Redesigning a 66-residue minibinder against a copper monooxygenase domain, one mutant at a time

The target is a copper type II ascorbate-dependent monooxygenase C-terminal domain-containing protein from the PVC group of bacteria, and the sequence may be one domain of a longer protein. Enzymes of this family use copper to hydroxylate their substrates.

Target sequence: MGLVFAKDKPQYEVRTVGVAHMGISIPPHTAAHVETKTQRVPFDIPIMGFMPHMHIRGAAFKYEAIDESGKSEILLDIPRYDFNWQLNYSYKTPKLVPRGSTIKVTAVYNNSEGNAANPDPGKRVKWGPQTIDEMMIGYVEYFVPLTEPKVEAK

The site is built around a target strand, Gln11 to Val14, with Lys9 and Pro10 leading into it. Beside it lies a mostly greasy surface made of Pro46, Met48, Pro94, Leu96 and Phe143. Charge comes from Glu13 and Glu141 on one side of the ledger and Lys9, Lys92 and Lys95 on the other.

Starting design: QNYEIEVEPYTEYDEFGRLVDKTRVRIRDEDGEELILVFRGMEKALFLTPEMLARIFRSFKQLGMI

Predicted structure:
């Protein structure tokens, strides 16, 4: 190529997307009910961080990146989730997840008598806005380009 | 390793015509290379220290994003 055009200065917006499973159905009297949800990654994304979100039955939450060969990498594993201490989990260095990967979130719910926060272990619990309902949202903070990438030189 | 960091709150209309508060953070290294990060609102920008912004800048450079 005989000409190289200058680009605008690199500019990225920090965005949040929720990998949400609105179809969760948590049976009564169940100490460790598992729900999963996946999201295809449509372009290389640099991930800044995560915020897992469940309600009072939320017991554990995990994010994985699955490459196109099916190989899994744990991005964040929260083995003891606490609704009252919901945390943002930021990388020291942004984590690049290549396009074509799949983000998988896994939630574990304790809808048993053994959960002291549980108001009704005999009730099947579904998605809803109140703390006595449940939610499953794997929030992901990531960077999105707002300008053209660098022009390759030949 | 010295970085110049500028933080500028501003407002713009989104694609749905709604007024959105944003924060622009400019990070510039000693060689004049620059990275611009745009945040919704101010909250996240307030939690990013100069050291964290420098790490993001270096990572973007290493990944070929700047």
């Amino acid at each position: 190529m005989g000409l190289v055009f200058a680009k605008d200065k690199p500019q990225y917006e920090v965005r949040t997307v929720g990998v949400a499973h609105m179809g969760i159905s948590i049976p009564p009297h169940t100490a460790a009910h598992v729900e999963t949800k996946t999201q295809r990654v449509p372009f290389d994304i640099p991930i800044m961080g995560f915020m897992p979100h469940m309600h009072i039955r939320g017991a554990a939450f995990k994010y994985e990146a699955i490459d196109e060969s099916g190989k899994s990498e744990i991005l964040l594993d929260i083995p003891r989730y606490d609704f009252n201490w919901q945390l943002n989990y930021s990388y020291k260095t942004p984590k690049l997840v290549p396009r074509g990967s799949t983000i998988k979130v896994t939630a574990v719910y304790n809808n048993s008598e053994g959960n002291a926060a549980n108001p009704d272990p005999g009730k099947r619990v579904k998605w809803g806005p109140q703390t006595i309902d449940e939610m499953m949202i794997g929030y992901v903070e990531y960077f999105v380009p707002l300008t053209e990438p660098k022009v390759e030189a030949k | 390793q010295n970085y110049e960091i500028e933080v500028e709150p501003y407002t713009e209309y989104d694609e749905f015509g709604r007024l959105v508060d944003k924060t622009r953070v400019r990070i510039r290294d000693e060689d004049g290379e620059e990275l611009i990060l745009v945040f919704r609102g101010m909250e996240k920008a307030l939690f990013l220290t100069p050291e964290m912004l420098a790490r993001i800048f270096r990572s973007f450079k290493q990944l070929g994003m700047i």

In the starting model, the binder's third strand (residues 34 to 39) pairs with the target strand through backbone hydrogen bonds, and its second helix (around residues 55 to 63) covers the greasy surface. Nothing here was measured in a lab: the structures are computed, and each effect was called from a structure prediction model's score for the interface. "The working design" means the best version so far, and every mutant was built on it.

1. The Leu48Asp mutant was set against the working design, and its predicted binding to the target came out inferior. Residue 48 sits in a binder loop, where the leucine rested against the target's Met48. The aspartate made no lasting contact with the target. A short, charged side chain is probably a poor substitute for a greasy one beside methionine. The swap was dropped.

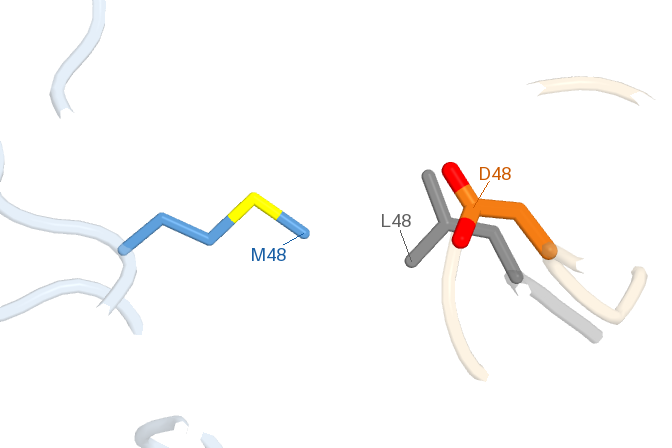
Close-up of Leu48Asp, with the old side chain in gray, the new one in orange and the target's Met48 in blue. The close-ups each come from a single predicted structure, whose polar contacts are dashed; the text follows the consensus of the predictions, so the two can differ.

2. The short version for Lys44Arg plus Met65Leu: likely better binding. In the binder's first helix, Lys44 had touched the target's Met48 and formed a salt bridge with Glu141. Arg44 kept the salt bridge and lay against Glu141, but left Met48. Near the binder's C-terminus, residue 65 kept its backbone hydrogen bond to Tyr12, while the new leucine lost the methionine's side-chain contacts with Tyr12 and Pro46. Arginine's larger charged group may suit Glu141, but the two swaps came together, so neither can claim the gain. Both were carried forward.

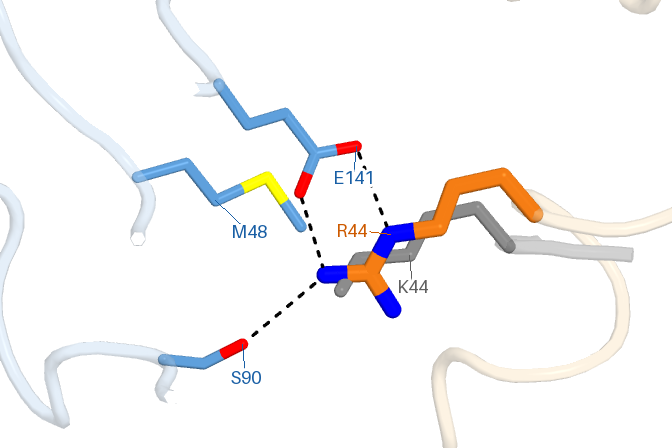
Close-up of Lys44Arg, with the target's Met48, Ser90 and Glu141.

3. Interface score for Ile66Val against the target: likely equal to that of the working design. This is the binder's last residue, and its isoleucine leaned on the target's Pro10. Valine only grazed that proline, and the predicted pose moved somewhat. The two side chains differ by a single carbon, so a small effect at the chain end is plausible. The working design stayed as it was.

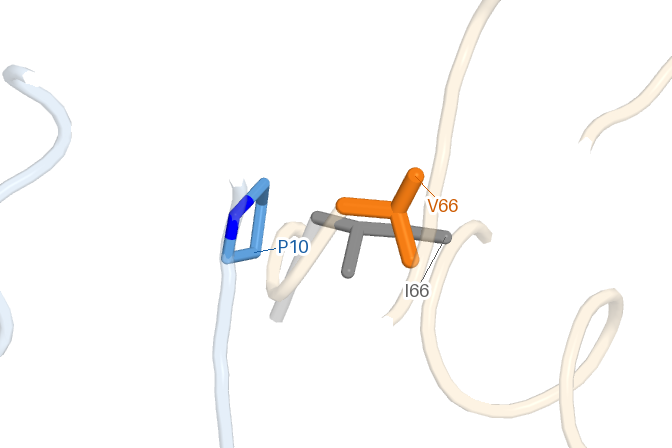
Close-up of Ile66Val, with the old binder laid onto the new pose and the target's Pro10 shown.

4. The mutant carrying Arg24Ile and Arg44Ala was compared with the working design, and its predicted binding was far inferior. Arg24, on the binder's second strand, had no steady partner, and Ile24 gained contact with Pro10. Ala44 gave up both the salt bridge and the packing with Glu141. The pose shifted too: the binder's Arg26 found a new salt bridge with Asp8, while Lys22 lost its own with Glu13 and Ile36 lost a backbone hydrogen bond to Pro10. Losing the charge pair at Glu141 probably hurt, though the pairing of swaps leaves its share unknown. Neither was kept.

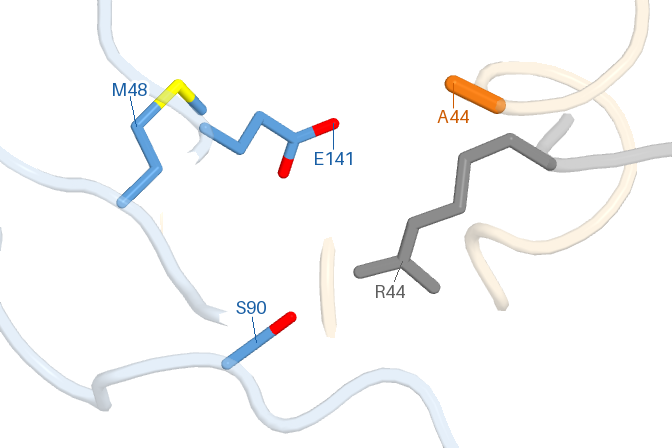
Close-up of Arg44Ala, with the target's Met48, Ser90 and Glu141.

5. The short version for Phe60Ile plus Leu65Met: likely much worse binding. Phe60, on the second helix, had been in contact with the target's Tyr12, Pro94 and Phe143, and Leu65 held its backbone hydrogen bond to Tyr12. For the mutant, the model gave no pose reliable enough to read contacts from. Isoleucine lacks the flat ring that phenylalanine offers to Tyr12 and Phe143, which may matter, but this pair cannot separate the two positions. The working design was unchanged.

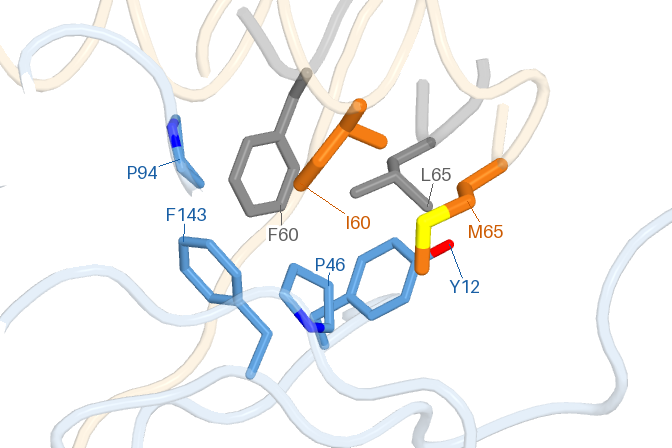
Close-up of Phe60Ile and Leu65Met, with the target's Tyr12, Pro46, Pro94 and Phe143.

6. Interface score for Phe60Trp plus Leu65Trp against the target: likely far worse than that of the working design. The same two positions were changed, this time to the largest side chain available. Again there was no trustworthy pose, so the new contacts are unknown. Tryptophan is aromatic like phenylalanine, so crowding at one or both positions is a possible cause, not a demonstrated one. Both swaps were discarded.

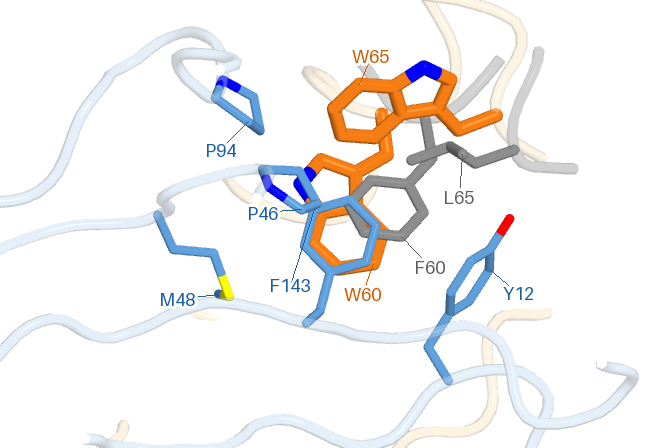
Close-up of Phe60Trp and Leu65Trp, with the target's Tyr12, Pro46, Met48, Pro94 and Phe143.

7. The Leu63Trp mutant was set against the working design, and its predicted binding was superior. Residue 63 is near the end of the second helix, where the leucine merely brushed the target's Pro94. Trp63 spread over Pro46, Pro94, Lys95 and Leu96. Nearby, Arg44 regained Met48, Ile56 regained Pro94, and Phe60 exchanged Pro94 for Pro46. A large aromatic surface suits a patch of prolines and a leucine, and with only one swap made, the predicted gain belongs to it. Trp63 joined the working design.

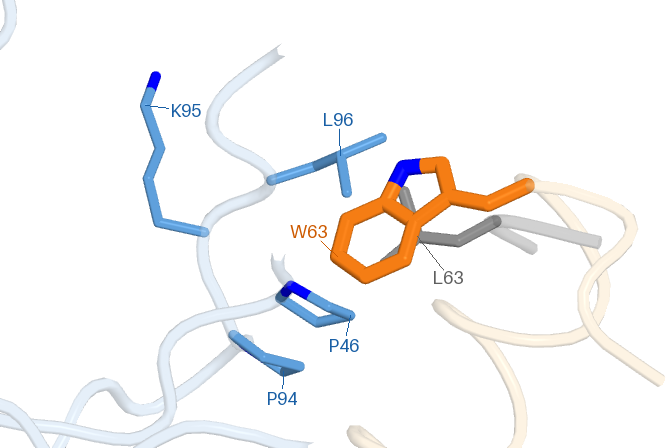
Close-up of Leu63Trp, with the target's Pro46, Pro94, Lys95 and Leu96.

8. The short version for Ile36Glu plus Trp63Leu: likely much worse binding. Ile36, in the pairing strand, had touched the target's Lys9 and Gln11 while its backbone bonded to Pro10 and Tyr12. Glu36 kept the backbone bonds and Gln11 but not Lys9, and the neighboring Glu34 lost its salt bridge with Lys9. Leu63 reached only Thr93 and Pro94. Undoing the tryptophan probably explains part of the drop, and how much the glutamate added is unclear. The working design kept Ile36 and Trp63.

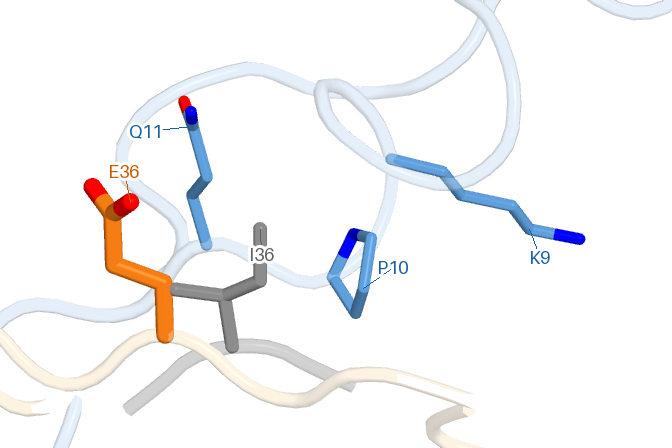
Close-up of Ile36Glu, with the target's Lys9, Pro10 and Gln11.

9. Interface score for Arg44Lys plus Leu65Gln against the target: likely worse than that of the working design. Arg44 had by now contacted the target's Met48 and Glu141, with a salt bridge to Glu141 and a hydrogen bond to Ser90. Lys44 kept Met48 and the salt bridge but lost the Ser90 bond. Gln65 still hydrogen-bonded to Tyr12, though no longer through its backbone, and its packing there was gone. Arginine can form more hydrogen bonds than lysine, which may account for some of the loss, but the swaps were not tested apart. Neither was adopted.

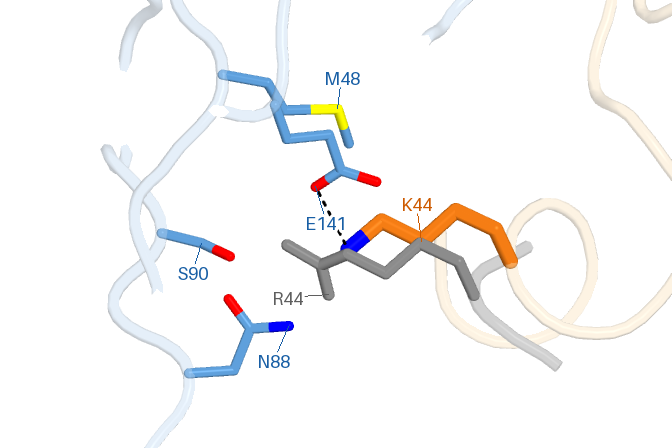
Close-up of Arg44Lys, with the target's Met48, Asn88, Ser90 and Glu141.

10. The Phe60Leu mutant was measured against the working design only in the computer, and its predicted binding was far inferior. Leu60 held on to the target's Tyr12 and Pro46 but lost Phe143. Two neighbors also slipped, Arg44 from Met48 and Trp63 from Pro46. This was a lone swap, so the predicted loss is due to position 60, and the missing aromatic ring is the likeliest reason. Phe60 stayed.

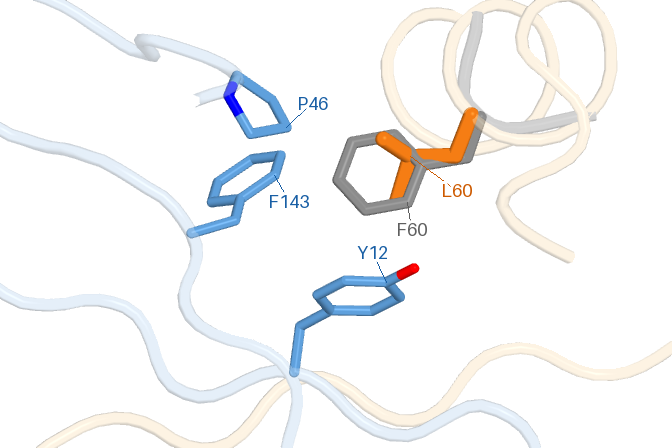
Close-up of Phe60Leu, with the target's Tyr12, Pro46 and Phe143.

11. The short version for Glu12Gln plus Trp63Leu: likely worse binding. Glu12, on the binder's first strand, lay against the target's Lys150, and the uncharged glutamine hardly met it. Leu63 again reached only Thr93 and Pro94, losing Pro46, Lys95 and Leu96. The pose shifted, with Leu37 moving from Phe143 to Val14. The smaller side chain at 63 is a reasonable suspect, since the reverse swap alone was predicted to help, while the effect of Glu12Gln remains open. Both were rejected.

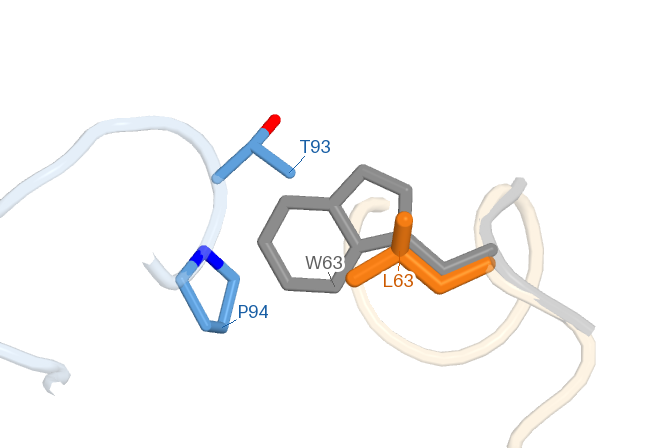
Close-up of Trp63Leu, with the old binder laid onto the new pose and the target's Thr93 and Pro94 shown.

12. Interface score for Leu65Asn against the target: likely far worse than that of the working design. Leu65 had both a backbone hydrogen bond to Tyr12 and side-chain packing on it. Asn65 kept neither and had no steady contact with the target at all. Asparagine is short and polar, so it probably offers Tyr12 too little to hold this end of the binder in place. Leu65 was retained.

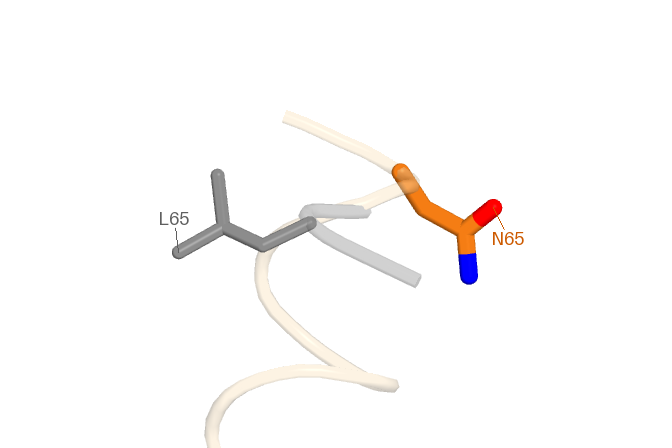
Close-up of Leu65Asn, with the old binder laid onto the new pose and no target residue near enough to be drawn.

13. The Tyr13Asn mutant was set against the working design, and the two were indistinguishable in predicted binding. Tyr13, on the first strand, had touched the target's Ala153, and Asn13 lost that contact. Giving up a large aromatic ring at no predicted cost suggests the contact contributed little. The working design did not change.

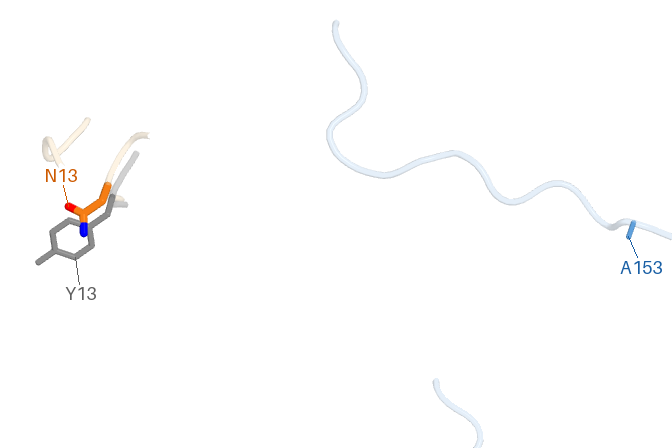
Close-up of Tyr13Asn, with the target's Ala153.

14. The short version for Val38Ile plus Leu48Tyr: likely better binding. Residue 38 lies in the pairing strand. Ile38 kept the backbone bonds to the target's Tyr12 and Val14 and the contact with Leu146, and exchanged Glu13 for Gln11. Tyr48 kept Met48 and added both packing and a hydrogen bond to Glu141. In return, Arg44 lost Met48 and Ser90, and Glu34 lost Lys9. Tyrosine pairs a greasy ring with a polar hydroxyl, which fits a methionine next to a glutamate, but the gain cannot be divided between the swaps. Both entered the working design.

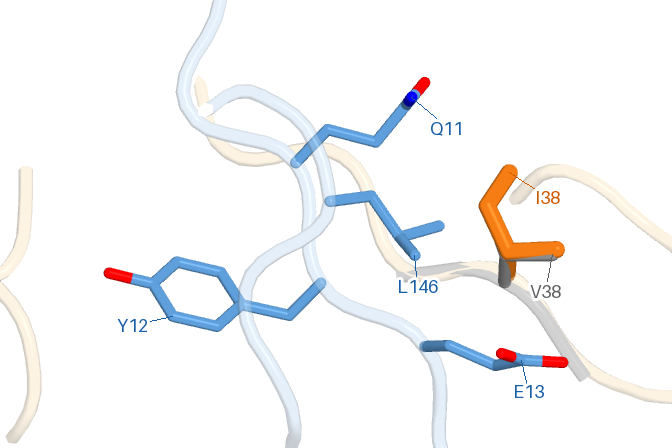
Close-up of Val38Ile, with the target's Gln11, Tyr12, Glu13 and Leu146.

15. Interface score for Ser59Thr plus Phe60Ile against the target: likely far worse than that of the working design. On the second helix, Thr59 kept Pro94 and added Thr93. Ile60 held only Phe143, losing Tyr12 and Pro46. Leu37 and Ile56 also came away from Phe143. The loss of the ring at 60 is the probable main cause, given what leucine alone did there, though threonine's part was not isolated. Neither swap was kept.

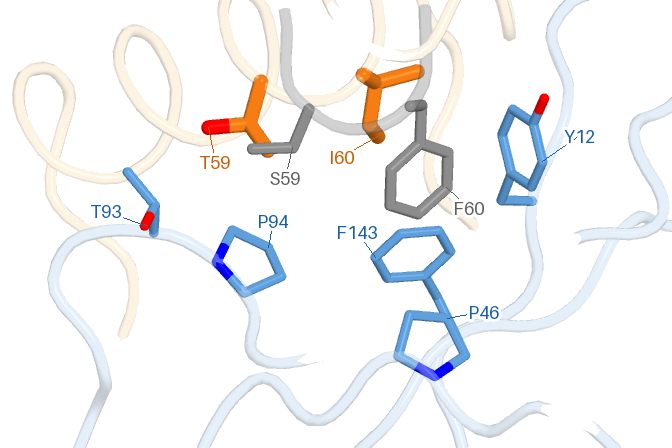
Close-up of Ser59Thr and Phe60Ile, with the target's Tyr12, Pro46, Thr93, Pro94 and Phe143.

16. The mutant with Glu34Ala and Ser59Ala was compared with the working design, and its predicted binding was indistinguishable. Residue 34, at the start of the pairing strand, only skimmed the target's Pro10 before and after. Ser59 had rested on Pro94, and Ala59 lightly touched Thr93 and Pro94. Both sites lost polar groups that had no polar partner on the target, which fits the flat result. The working design stood.

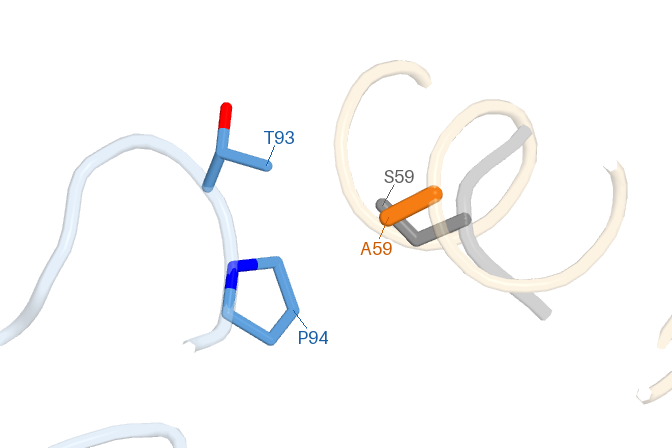
Close-up of Ser59Ala, with the target's Thr93 and Pro94.

17. The short version for Ile36Ala plus Ile38Met: likely worse binding. Both residues kept their backbone hydrogen bonds, Ala36 to the target's Pro10 and Tyr12, Met38 to Tyr12 and Val14. Their side chains also kept the same neighbors, Gln11 for one, Gln11 and Leu146 for the other. The contacts therefore do not explain the drop. The two isoleucines remained.

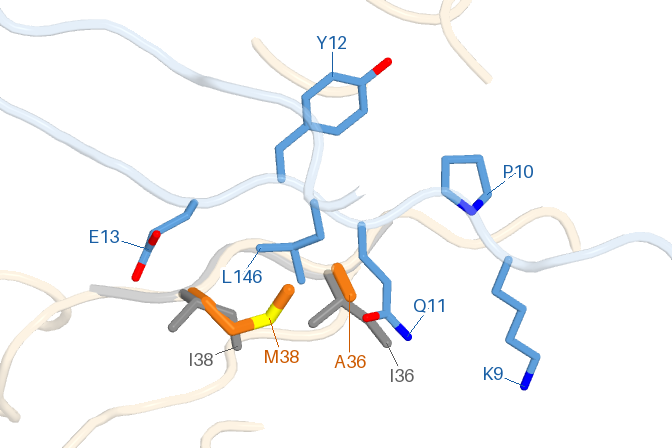
Close-up of Ile36Ala and Ile38Met, with the target's Lys9, Pro10, Gln11, Tyr12, Glu13 and Leu146.

18. Interface score for Ser59Ala plus Leu65Lys against the target: likely equal to that of the working design. Ala59 stayed on the target's Pro94. Lys65 kept the backbone hydrogen bond to Tyr12 and packed on that residue as well. Lysine's long carbon chain may let it stand in for leucine here. With no predicted gain, neither swap was taken up.

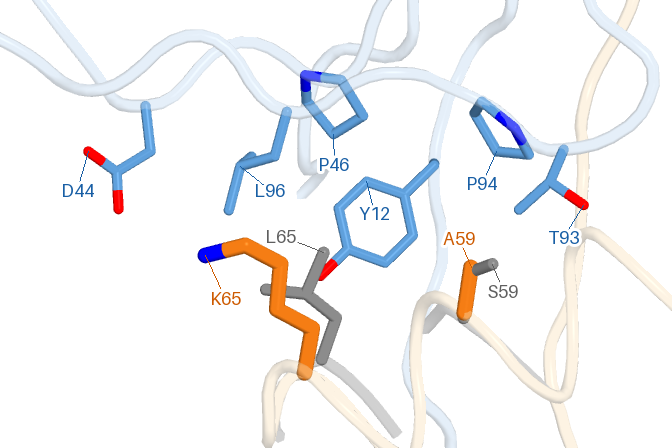
Close-up of Ser59Ala and Leu65Lys, with the target's Tyr12, Asp44, Pro46, Thr93, Pro94 and Leu96.

The best design overall was therefore the one reached with Val38Ile and Leu48Tyr, which also carries Lys44Arg, Leu63Trp and Met65Leu. It is predicted to bind far better than the starting design, with a confidently modelled interface.

Final design: QNYEIEVEPYTEYDEFGRLVDKTRVRIRDEDGEELILIFRGMERALFYTPEMLARIFRSFKQWGLI

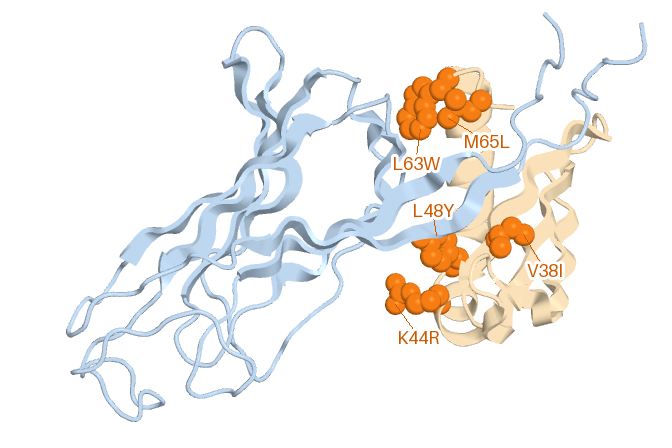
The whole final complex, with the target in pale blue, the binder in pale orange and the side chains that differ from the start as orange spheres.

What does this target want from a binder? The predictions favor a strand that pairs with Gln11 to Val14, with isoleucine at binder positions 36 and 38, though every swap tested there came with a partner. They favor an aromatic helix face over the greasy surface. Phe60 is the clearest case: leucine alone was predicted to be far worse, and isoleucine and tryptophan failed in combinations. Trp63 is the clearest gain, covering Pro46, Pro94 and Leu96.

Near Glu141, the predictions favor a positive charge at 44, with arginine apparently ahead of lysine, and a tyrosine at 48 that can also meet Met48. An aspartate at 48 is best avoided. At 65, what seems to matter is the backbone hydrogen bond to Tyr12 with enough side chain beside it: leucine works, lysine looked tolerable, and asparagine should be avoided. Positions 13 and 66 tolerated the one swap each was given, and 34 and 59 tolerated alanine, so they look like places to adjust other properties. All of this is modelled, and only a binding experiment can show whether it holds.